# Antibody Fv design against a Paenibacillus SDR family NAD(P)-dependent oxidoreductase

Target sequence: MKNKVVIVTGAGTGLGKAVAIKLAEEGAQVVLVGRRKEKLQDVAQIIKNSGGQSLIIPADITDQDDVQRLRDQVLEQTGRIDVLINNAQGVQVRTSPFMI

Starting Fv, numbered sequentially along each chain: VH: QVQLQESGPGLVKPSETLSLTCTVSGGSISSKNLIWGWIRQPPGKGLEWIGSIDSSGNTNYNPSLKSRVTISVDTSKNQFSLKMNSMTAADTAVYYCARIAQLGGSLSSPRPQPMLFYWGQGTLVTVSS VL: QSALTQPPSVSGAPGQRVAISCTGSSANIGAGNAVHWYQQLPRTAPKLLIYGNEFRRSGVPDRFSGSQSGTSASLVITGLQPEDEADYFCQSFDNSLEAAVFGTGTKVTVL

In silico complex, binder last:
């Protein structure tokens, strides 16, 4: 996963949090997406303490304007998008091209 | 805001070497996943890929131009440059620099999918005796 | 040079729908490589409009849409506006050339 940029939705709690931490341990830059910024900050701190990399983007993935902003912000800030893990109703892994 | 600005001579004599520089502001040229590219457009015509360079110094050149083109980075000045040897009238064009973002490849096409996310304003280079 | 083929021009009245084709090959679009679209307004640099076949960049009106099928892609503009008059270029990656390739360009004229 080194140098890959992975978007994880629902990353603040539960399975999304666990997946995000694991991917960061494997060398990915993990984009933490969820509605509650405070929960994402907790996950980002865990990742940082493990020597991993993350980026927080609070967003409502049911709002198409937020989804457009999210994609553009990830591309602007990281320069790439490799994998989407959509945890809204369980884990979905999408290969390129990405769709939320 | 990331901005890119081309600079260099607007007039080049035939057989001479073109040298252009792109100055990046509002971001670092050393950012790990970013790629920096050059594109040209002859007046009234379409866009032609020239090439790119990544943060590790790896280059990608249009095969039809490869023998004449060198792209390099100067991190101390936050700049990247284009050199193109043996200029002719056919090389008269607007030259653009760009910041390139990537989509990851698919299982059927694993290569990264480059896109030109930010463009410079362009600079006209005329090749005339 | 293997360019992606676009019609040289398309036209429509305000409010109408226009479509711009982008035809490639098995080495680029047909290999599953993404298609990106750029708008170039008169006397300006191109700007990224749609990436990854169908995703609009923020600020692009939803009357712009992109799609891909087989070895071809399409940009559709519905509700055509006078400000949409521009040149439009598609772009993909060509596996044989190992380089980016652009479409031949399409001028959209608003009648």
């Amino acid at each position: 996963m080194k140098n890959k940029v992975v978007i994880v939705t629902g990353a603040g709690t539960g399975l999304g949090k666990a997946v995000a931490i694991k991917l960061a341990e494997e060398g990915a830059q993990v984009v933490l997406v969820g509605r509650r910024k405070e929960k994402l900050q907790d996950v980002a701190q865990i990742i940082k303490n493990s020597g991993g990399q993350s980026l927080i983007i609070p967003a409502d993935i049911t709002d198409q304007d937020d989804v457009q902003r999210l994609r553009d912000q990830v591309l602007e800030q990281t320069g790439r998008i490799d994998v989407l893990i959509n945890n809204a109703q369980g884990v979905q892994v999408r290969t390129s091209p990405f769709m939320i | 805001q990331v901005q890119l600005q081309e600079s260099g001579p607007g007039l080049v004599k035939p057989s001479e070497t073109l040298s252009l520089t792109c100055t990046v502001s509002g971001g670092s040229i050393s950012s790990k996943n970013l790629i920096w590219g050059w594109i040209r457009q002859p007046p009234g015509k379409g866009l032609e890929w020239i090439g790119s360079i990544d943060s590790s110094g790896n280059t990608n050149y249009n095969p039809s131009l490869k023998s004449r083109v060198t792209i390099s980075v100067d991190t101390s000045k936050n700049q990247f440059s284009l050199k193109m040897n043996s200029m002719t009238a056919a090389d008269t064009a607007v030259y653009y620099c760009a910041r390139i973002a990537q989509l990851g490849g698919s299982l059927s096409s694993p290569r990264p999918q480059p896109m030109l996310f930010y463009w410079g304003q362009g600079t006209l280079v005329t090749v005339s005796s | 040079q293997s360019a992606l083929t676009q019609p040289p021009s398309v036209s429509g009245a305000p409010g109408q729908r226009v479509a711009i084709s982008c035809t490639g090959s098995s080495a680029n679009i047909g290999a599953g490589n993404a298609v990106h679209w750029y708008q170039q307004l008169p006397r300006t640099a191109p700007k990224l409009l749609i990436y990854g076949n169908e995703f609009r960049r923020s600020g692009v009106p939803d009357r712009f849409s992109g799609s891909q099928s087989g070895t071809s892609a399409s940009l559709v503009i519905t509700g055509l506006q006078p400000e949409d008059e521009a040149d439009y270029f598609c772009q993909s990656f060509d596996n044989s050339l190992e380089a980016a390739v652009f479409g031949t360009g399409t001028k959209v004229t608003v009648l």

None of these binders was made or tested, and all structures and binding effects are computed predictions.

## Round 1: light-chain Glu54→Asp

Light-chain Glu54→Asp, in CDR-L2, was predicted to favor binding to the target. The edit kept the negative charge on a side chain one carbon shorter, and neither residue held a steady contact with the target.

The gains appeared elsewhere. Heavy-chain Arg99 added a hydrogen bond to the backbone of target Leu75 and settled against target Glu76, while light-chain Phe55 reached target Thr95. The benefit may therefore have been indirect. This variant became the template, the design on which further edits were made and against which they were judged.

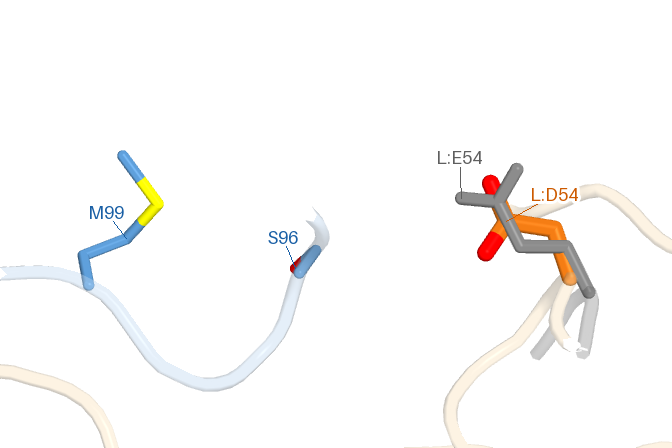
Light-chain Glu54→Asp near target Ser96 and Met99, with the old side chain in gray, the new one in orange and target residues in blue. Only one of the repeated predictions is pictured each time, with dashes for its possible hydrogen bonds; the description keeps to bonds found in a majority of the models.

## Round 2: heavy-chain Leu103→Arg and light-chain Ser58→Tyr

The variant with heavy-chain Leu103→Arg and light-chain Ser58→Tyr was predicted to associate less readily than the template. In CDR-H3, Leu103 had lain against target Pro97 and Phe98, and arginine retained only Phe98. In CDR-L2, tyrosine reached target Gln68 and Arg69 and kept the backbone hydrogen bond to target Asp72, but gave up the one made by the serine side chain.

Despite some new packing elsewhere, heavy-chain Arg99 lost its round 1 gains, and heavy-chain Gln102 lost its backbone pairing with target Ile81. Trading hydrogen bonds for packing may have been costly, though neither edit could be blamed individually. Both were dropped.

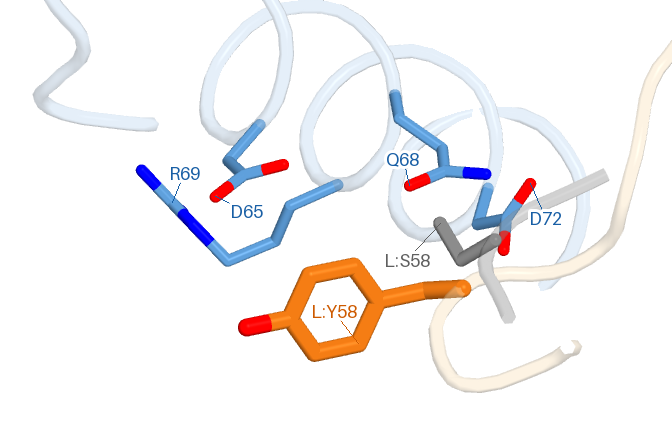
Light-chain Ser58→Tyr with target Asp65, Gln68, Arg69 and Asp72.

## Round 3: heavy-chain Met115→Phe

Carrying heavy-chain Met115→Phe, the binder was predicted to bind better than the template. Both side chains at this CDR-H3 position rested on Leu75 in the target's helix. A rigid, nonpolar ring plausibly covered that leucine better than flexible methionine did, with less freedom to lose on binding. Although light-chain Phe55 no longer met target Thr95, Phe115 joined the template.

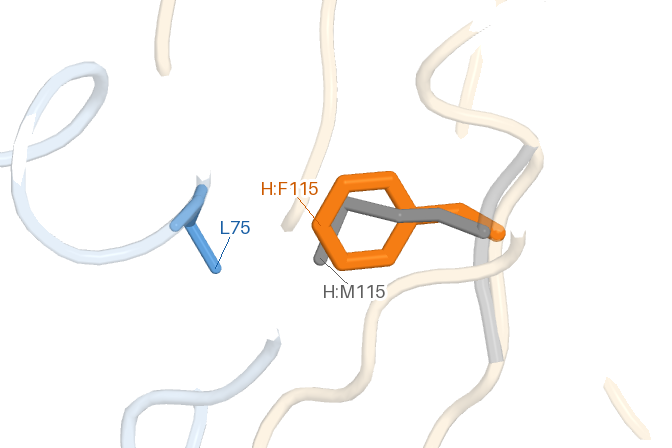
Heavy-chain Met115→Phe beside target Leu75.

## Round 4: light-chain Ala34→Trp and Arg57→Tyr

Light-chain Ala34→Trp and Arg57→Tyr, in CDR-L1 and CDR-L2, together had a neutral predicted influence on binding. Tryptophan reached target Pro97, where alanine had made no steady contact. Arg57 had only grazed target Asp72, whereas tyrosine leaned on it and formed a backbone hydrogen bond with target Gln68. Heavy-chain Arg99 also gained a salt bridge to target Glu76.

The added contacts brought no net advantage, for reasons the model left unclear, and the template stayed as it was.

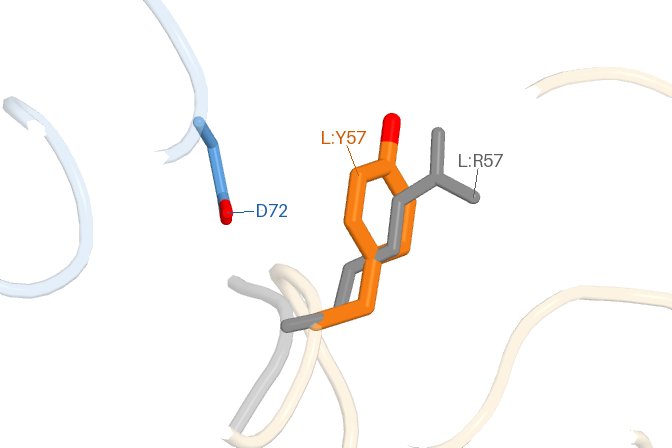
Light-chain Arg57→Tyr beside target Asp72.

## Round 5: heavy-chain Ile29→Val

The heavy-chain Ile29→Val variant was expected to associate about as readily as the template. Neither residue at this CDR-H1 position engaged the target, so removing one methyl group probably left the binding surface much the same. Ile29 was retained.

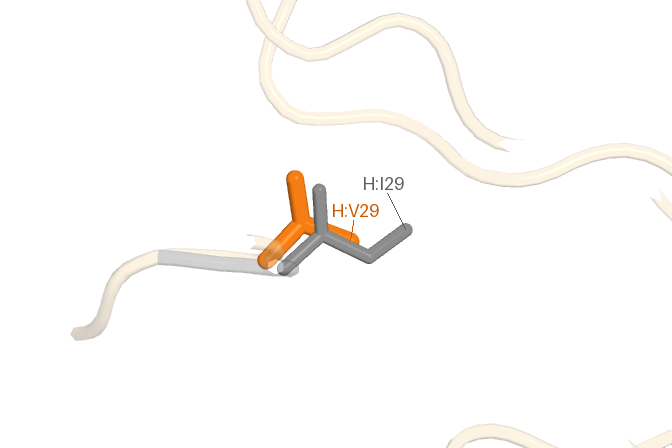
Heavy-chain Ile29→Val, with no target residue close enough to draw.

## Round 6: heavy-chain Ser31→Gly and Leu107→Arg

With heavy-chain Ser31→Gly and Leu107→Arg, the binder was predicted to bind better than the template. Neither position, in CDR-H1 and CDR-H3 respectively, had a steady target contact before or after. However, heavy-chain Ser106 came to lie against target Phe98, and light-chain Phe55 against target Ser96.

Glycine widens the range of backbone shapes, and arginine tolerates solvent better than leucine, so either could have helped the binder settle against the target's C-terminal loop. Their contributions were not separated, and both entered the template.

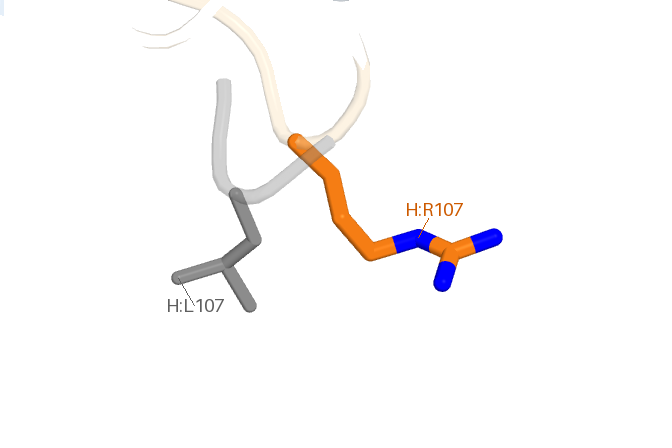
Heavy-chain Leu107→Arg, with no target residue near enough to show.

## Round 7: light-chain Phe55→Trp

Light-chain Phe55→Trp, within CDR-L2, was predicted to have little influence on binding. Phenylalanine had nestled among target Arg71, Arg94, Ser96 and Met99. Tryptophan kept the arginines and exchanged Ser96 and Met99 for target Ile81. Aromatic faces sit well against arginine side chains, which may explain why either ring served. The template kept Phe55.

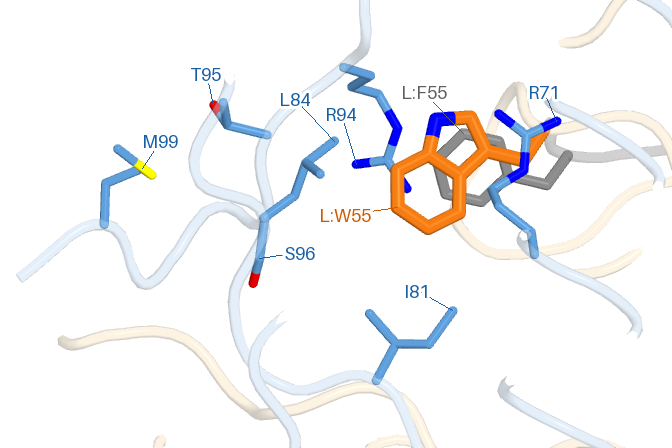
Light-chain Phe55→Trp among target Arg71, Ile81, Arg94, Ser96 and Met99.

## Round 8: heavy-chain Phe115→Tyr

The heavy-chain Phe115→Tyr variant was predicted to associate far less readily than the template. The ring still met target Leu75, but target Arg94 lost both its contact with light-chain Phe55 and a salt bridge that light-chain Asp54 had by then formed.

The only chemical difference was a hydroxyl. It may have been crowded or left without a hydrogen-bond partner in a nonpolar site, shifting the wider interface, although the local contacts did not show this. The edit was discarded.

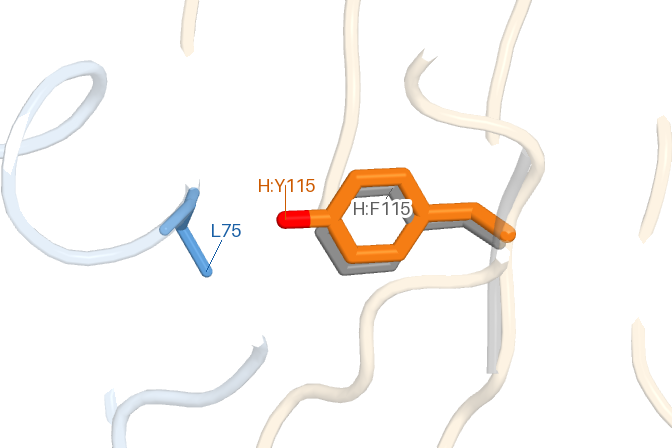
Heavy-chain Phe115→Tyr beside target Leu75.

## Round 9: heavy-chain Leu103→Asp

Carrying heavy-chain Leu103→Asp, the binder was predicted to bind far worse than the template. Aspartate formed a salt bridge with target Arg71 but abandoned target Phe98, which leucine had touched. Heavy-chain Ser106, heavy-chain Gln113 and light-chain Ala34 all lost Phe98 too.

Leu103 thus appeared to hold together a cluster around that ring, and an ion pair did not make up for its loss. A preference for a nonpolar side chain here would also fit the paired arginine edit of round 2. Leu103 stayed.

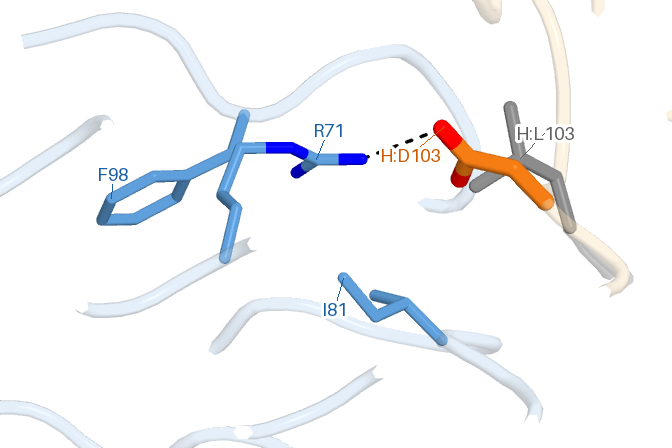
Heavy-chain Leu103→Asp with target Arg71, Ile81 and Phe98.

## Round 10: heavy-chain Phe117→Tyr

Heavy-chain Phe117→Tyr, in CDR-H3, had a neutral computed effect on binding. Phenylalanine had lain along target Asp72, Leu75 and Glu76. Tyrosine remained against Leu75 and Glu76 and added hydrogen bonds to Glu76 and the Asp72 backbone.

Unlike the hydroxyl at heavy-chain position 115, this one found polar partners. Yet neighboring heavy-chain Tyr118 lost its hydrogen bond and packing with Glu76, so the gain and loss may have cancelled. The edit was not carried forward.

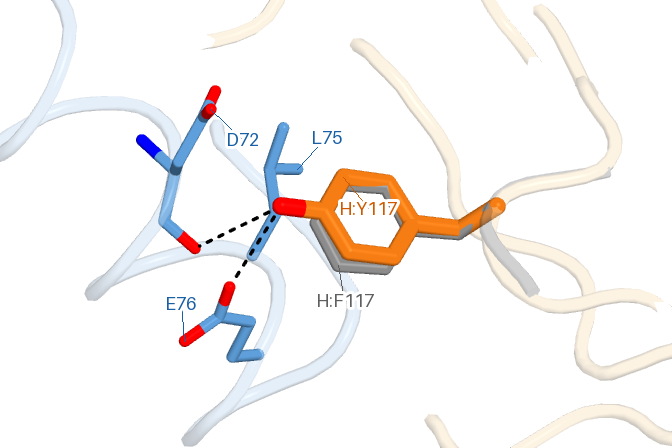
Heavy-chain Phe117→Tyr with target Asp72, Leu75 and Glu76.

## Round 11: heavy-chain Gly104→Ile and light-chain Arg57→Ser

The variant combining heavy-chain Gly104→Ile and light-chain Arg57→Ser was expected to associate much less readily than the template. Isoleucine preserved the CDR-H3 glycine's backbone pairing with target Ile81 and added contact with target Asp82. Serine only brushed target Asp72, with which Arg57 formed a salt bridge in this template. Light-chain Tyr51 also lost its hydrogen bond to target Arg71.

A branched side chain could have strained the closely paired backbone, and the missing salt bridge could have mattered too. The pair could not distinguish these explanations, and neither edit was kept.

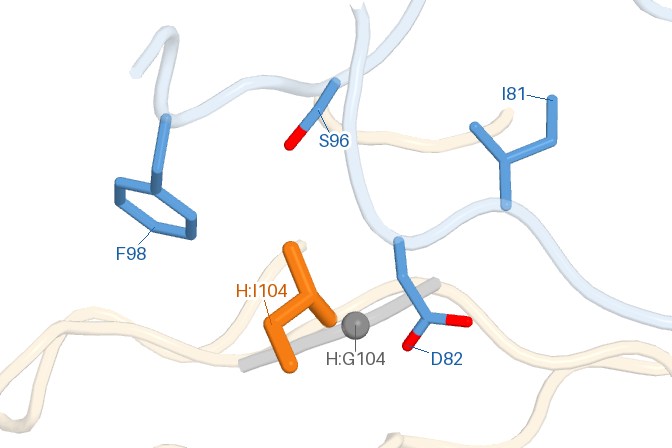
Heavy-chain Gly104→Ile with target Ile81, Asp82, Ser96 and Phe98.

## Round 12: light-chain Arg56→Lys

With light-chain Arg56→Lys, the binder was predicted to bind much like the template. Both residues at this CDR-L2 position only skimmed target Gln68 and Arg71. Exchanging one long, positive side chain for another at the rim apparently changed little, and Arg56 remained.

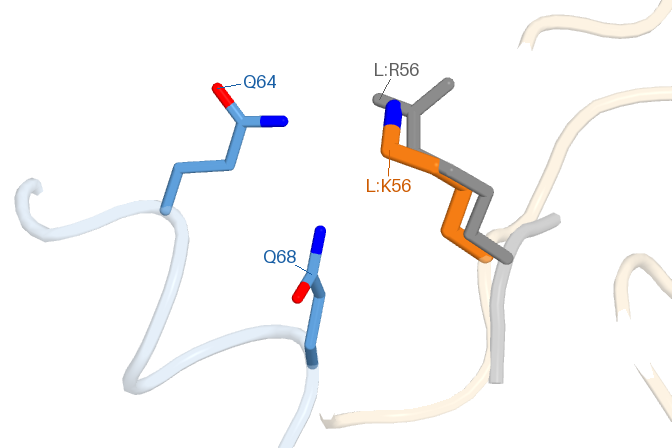
Light-chain Arg56→Lys near target Gln64 and Gln68.

## Round 13: light-chain Tyr51→Arg

Light-chain Tyr51→Arg, at a framework position within the binding surface, was predicted to disfavor binding. Tyrosine had hydrogen-bonded to target Arg71 while resting on target Leu75. Arginine kept the Leu75 contact but replaced that bond with a salt bridge to target Asp72.

The new charge sat near target Arg71 and shared its acidic partner with light-chain Arg57, so repulsion may have offset the attraction. A flexible chain may also have covered Leu75 less well than a ring. Tyr51 was retained.

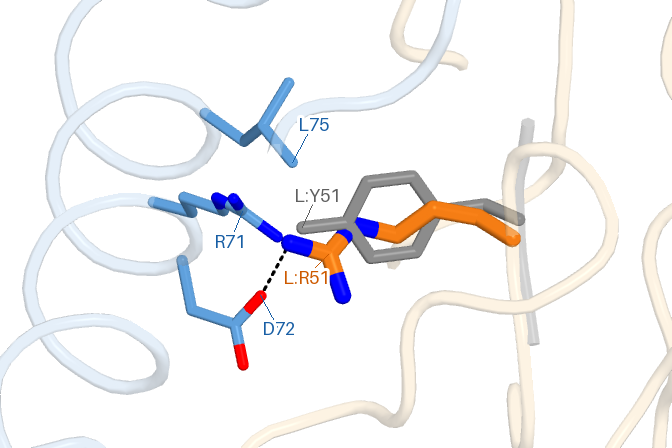
Light-chain Tyr51→Arg with target Arg71, Asp72 and Leu75.

## Round 14: heavy-chain Ser106→Thr

The heavy-chain Ser106→Thr variant was modelled as associating about as readily as the template. Both small hydroxyl-bearing residues lay against target Pro97 and Phe98. This part of CDR-H3 seemed to have room for an extra methyl group without profiting from it, and the template was unchanged.

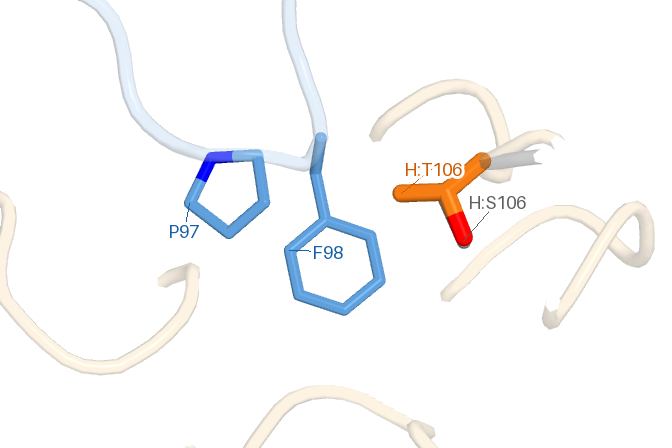
Heavy-chain Ser106→Thr beside target Pro97 and Phe98.

## Round 15: light-chain Asn53→Gly

Carrying light-chain Asn53→Gly, the binder was expected to bind like the template. The CDR-L2 asparagine had made only glancing contact with target Phe98, and glycine had no steady partner. Heavy-chain Tyr118 also eased away from target Glu76. Neither loss seemed important, but with no gain the edit was left out.

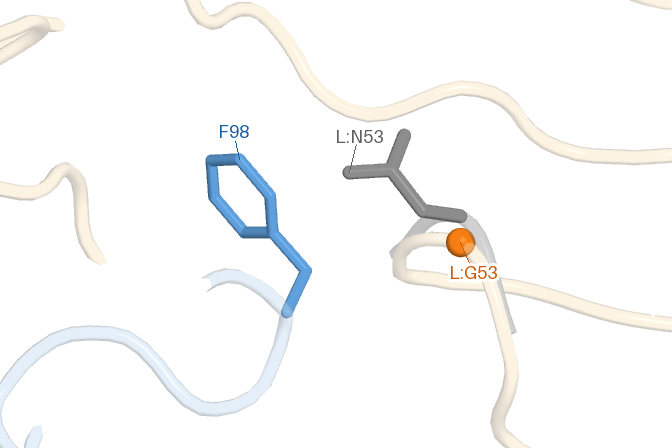
Light-chain Asn53→Gly near target Phe98.

## Round 16: heavy-chain Phe117→Ile and light-chain Arg57→Pro

Heavy-chain Phe117→Ile and light-chain Arg57→Pro together had a neutral predicted influence on binding. Isoleucine kept target Leu75 but lost the ring's contacts with target Asp72 and Glu76. Proline gave up the salt bridge to Asp72, while light-chain Ser58 traded packing against that residue for an additional hydrogen bond.

The salt bridge was therefore dispensable in this setting. That made heavy-chain Gly104→Ile the likelier cause of the round 11 decline, without proving it. Neither edit from this round was adopted.

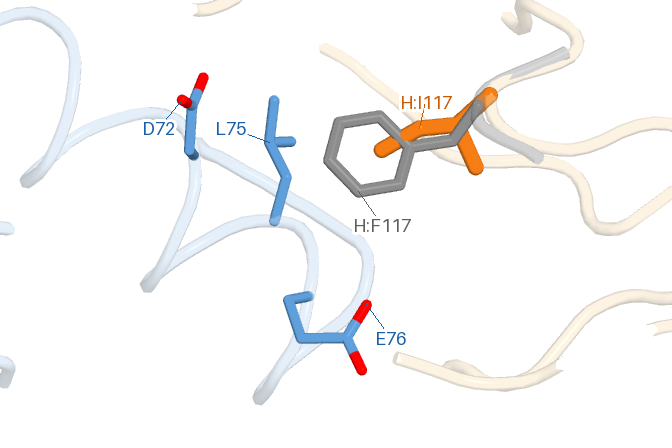
Heavy-chain Phe117→Ile with target Asp72, Leu75 and Glu76.

## Round 17: heavy-chain Pro112→Leu and Phe115→Ile

The variant with heavy-chain Pro112→Leu and Phe115→Ile was predicted to associate less readily than the template. Leucine made firmer contact with target Arg80 than proline had, but isoleucine scarcely reached target Leu75. Heavy-chain Ala101 met Leu75, heavy-chain Leu103 shifted from target Phe98 to Pro97, and light-chain Ser58 gained a hydrogen bond to target Asp72. Light-chain Ala34 lost Phe98, and light-chain Tyr51 lost its bond to target Arg71.

Isoleucine may have been too short to replace the ring, or removing proline may have loosened CDR-H3. The two effects were not separable, and both edits were dropped.

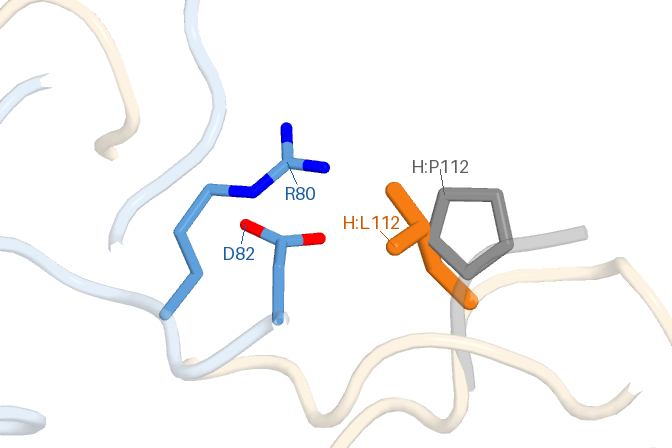
Heavy-chain Pro112→Leu near target Arg80 and Asp82.

## The resulting design

The best design was the round 6 template, carrying light-chain Glu54→Asp and heavy-chain Ser31→Gly, Leu107→Arg and Met115→Phe. It was predicted to bind far better than the starting Fv, and its interface was modelled with confidence.

Final sequences: VH: QVQLQESGPGLVKPSETLSLTCTVSGGSISGKNLIWGWIRQPPGKGLEWIGSIDSSGNTNYNPSLKSRVTISVDTSKNQFSLKMNSMTAADTAVYYCARIAQLGGSRSSPRPQPFLFYWGQGTLVTVSS VL: QSALTQPPSVSGAPGQRVAISCTGSSANIGAGNAVHWYQQLPRTAPKLLIYGNDFRRSGVPDRFSGSQSGTSASLVITGLQPEDEADYFCQSFDNSLEAAVFGTGTKVTVL

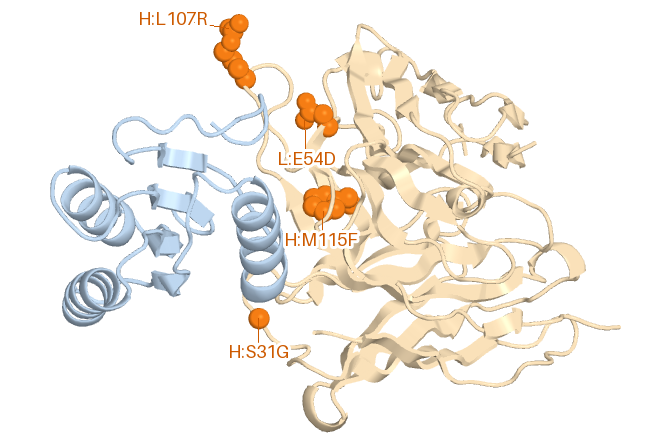
The final complex, with the target in pale blue, the binder in pale orange and side chains that differ from the start as orange spheres.

## What the target wants from a binder

On the target's helix, the predictions favored nonpolar cover for Leu75, with phenylalanine the best residue tried at heavy-chain position 115. Light-chain Tyr51 suited the neighboring site, where it touched Leu75 and hydrogen-bonded to target Arg71. Heavy-chain position 117 was more permissive, with phenylalanine, tyrosine and, in a paired edit, isoleucine all reaching Leu75. The helix's acidic residues took polar partners: light-chain Arg57 and Ser58 for Asp72, and heavy-chain Arg99 and Tyr118 for Glu76.

In the following loop, target Gly79 and Ile81 paired with the backbone of heavy-chain Gln102, and Ile81 also with heavy-chain Gly104, where glycine remained the safer choice. At the C-terminal loop, the predictions favored nonpolar heavy-chain Leu103 against target Phe98, with serine or threonine alongside at heavy-chain position 106. Target Arg94 was met by acidic light-chain Asp54 and an aromatic ring at light-chain position 55.

The predictions argued most clearly against a hydroxyl on the ring at heavy-chain position 115, and against giving up heavy-chain Leu103 or light-chain Tyr51 for a salt bridge. Extra bulk at the rim brought no predicted gain, whereas some edits with no direct target contact did, apparently by helping other residues settle onto the target.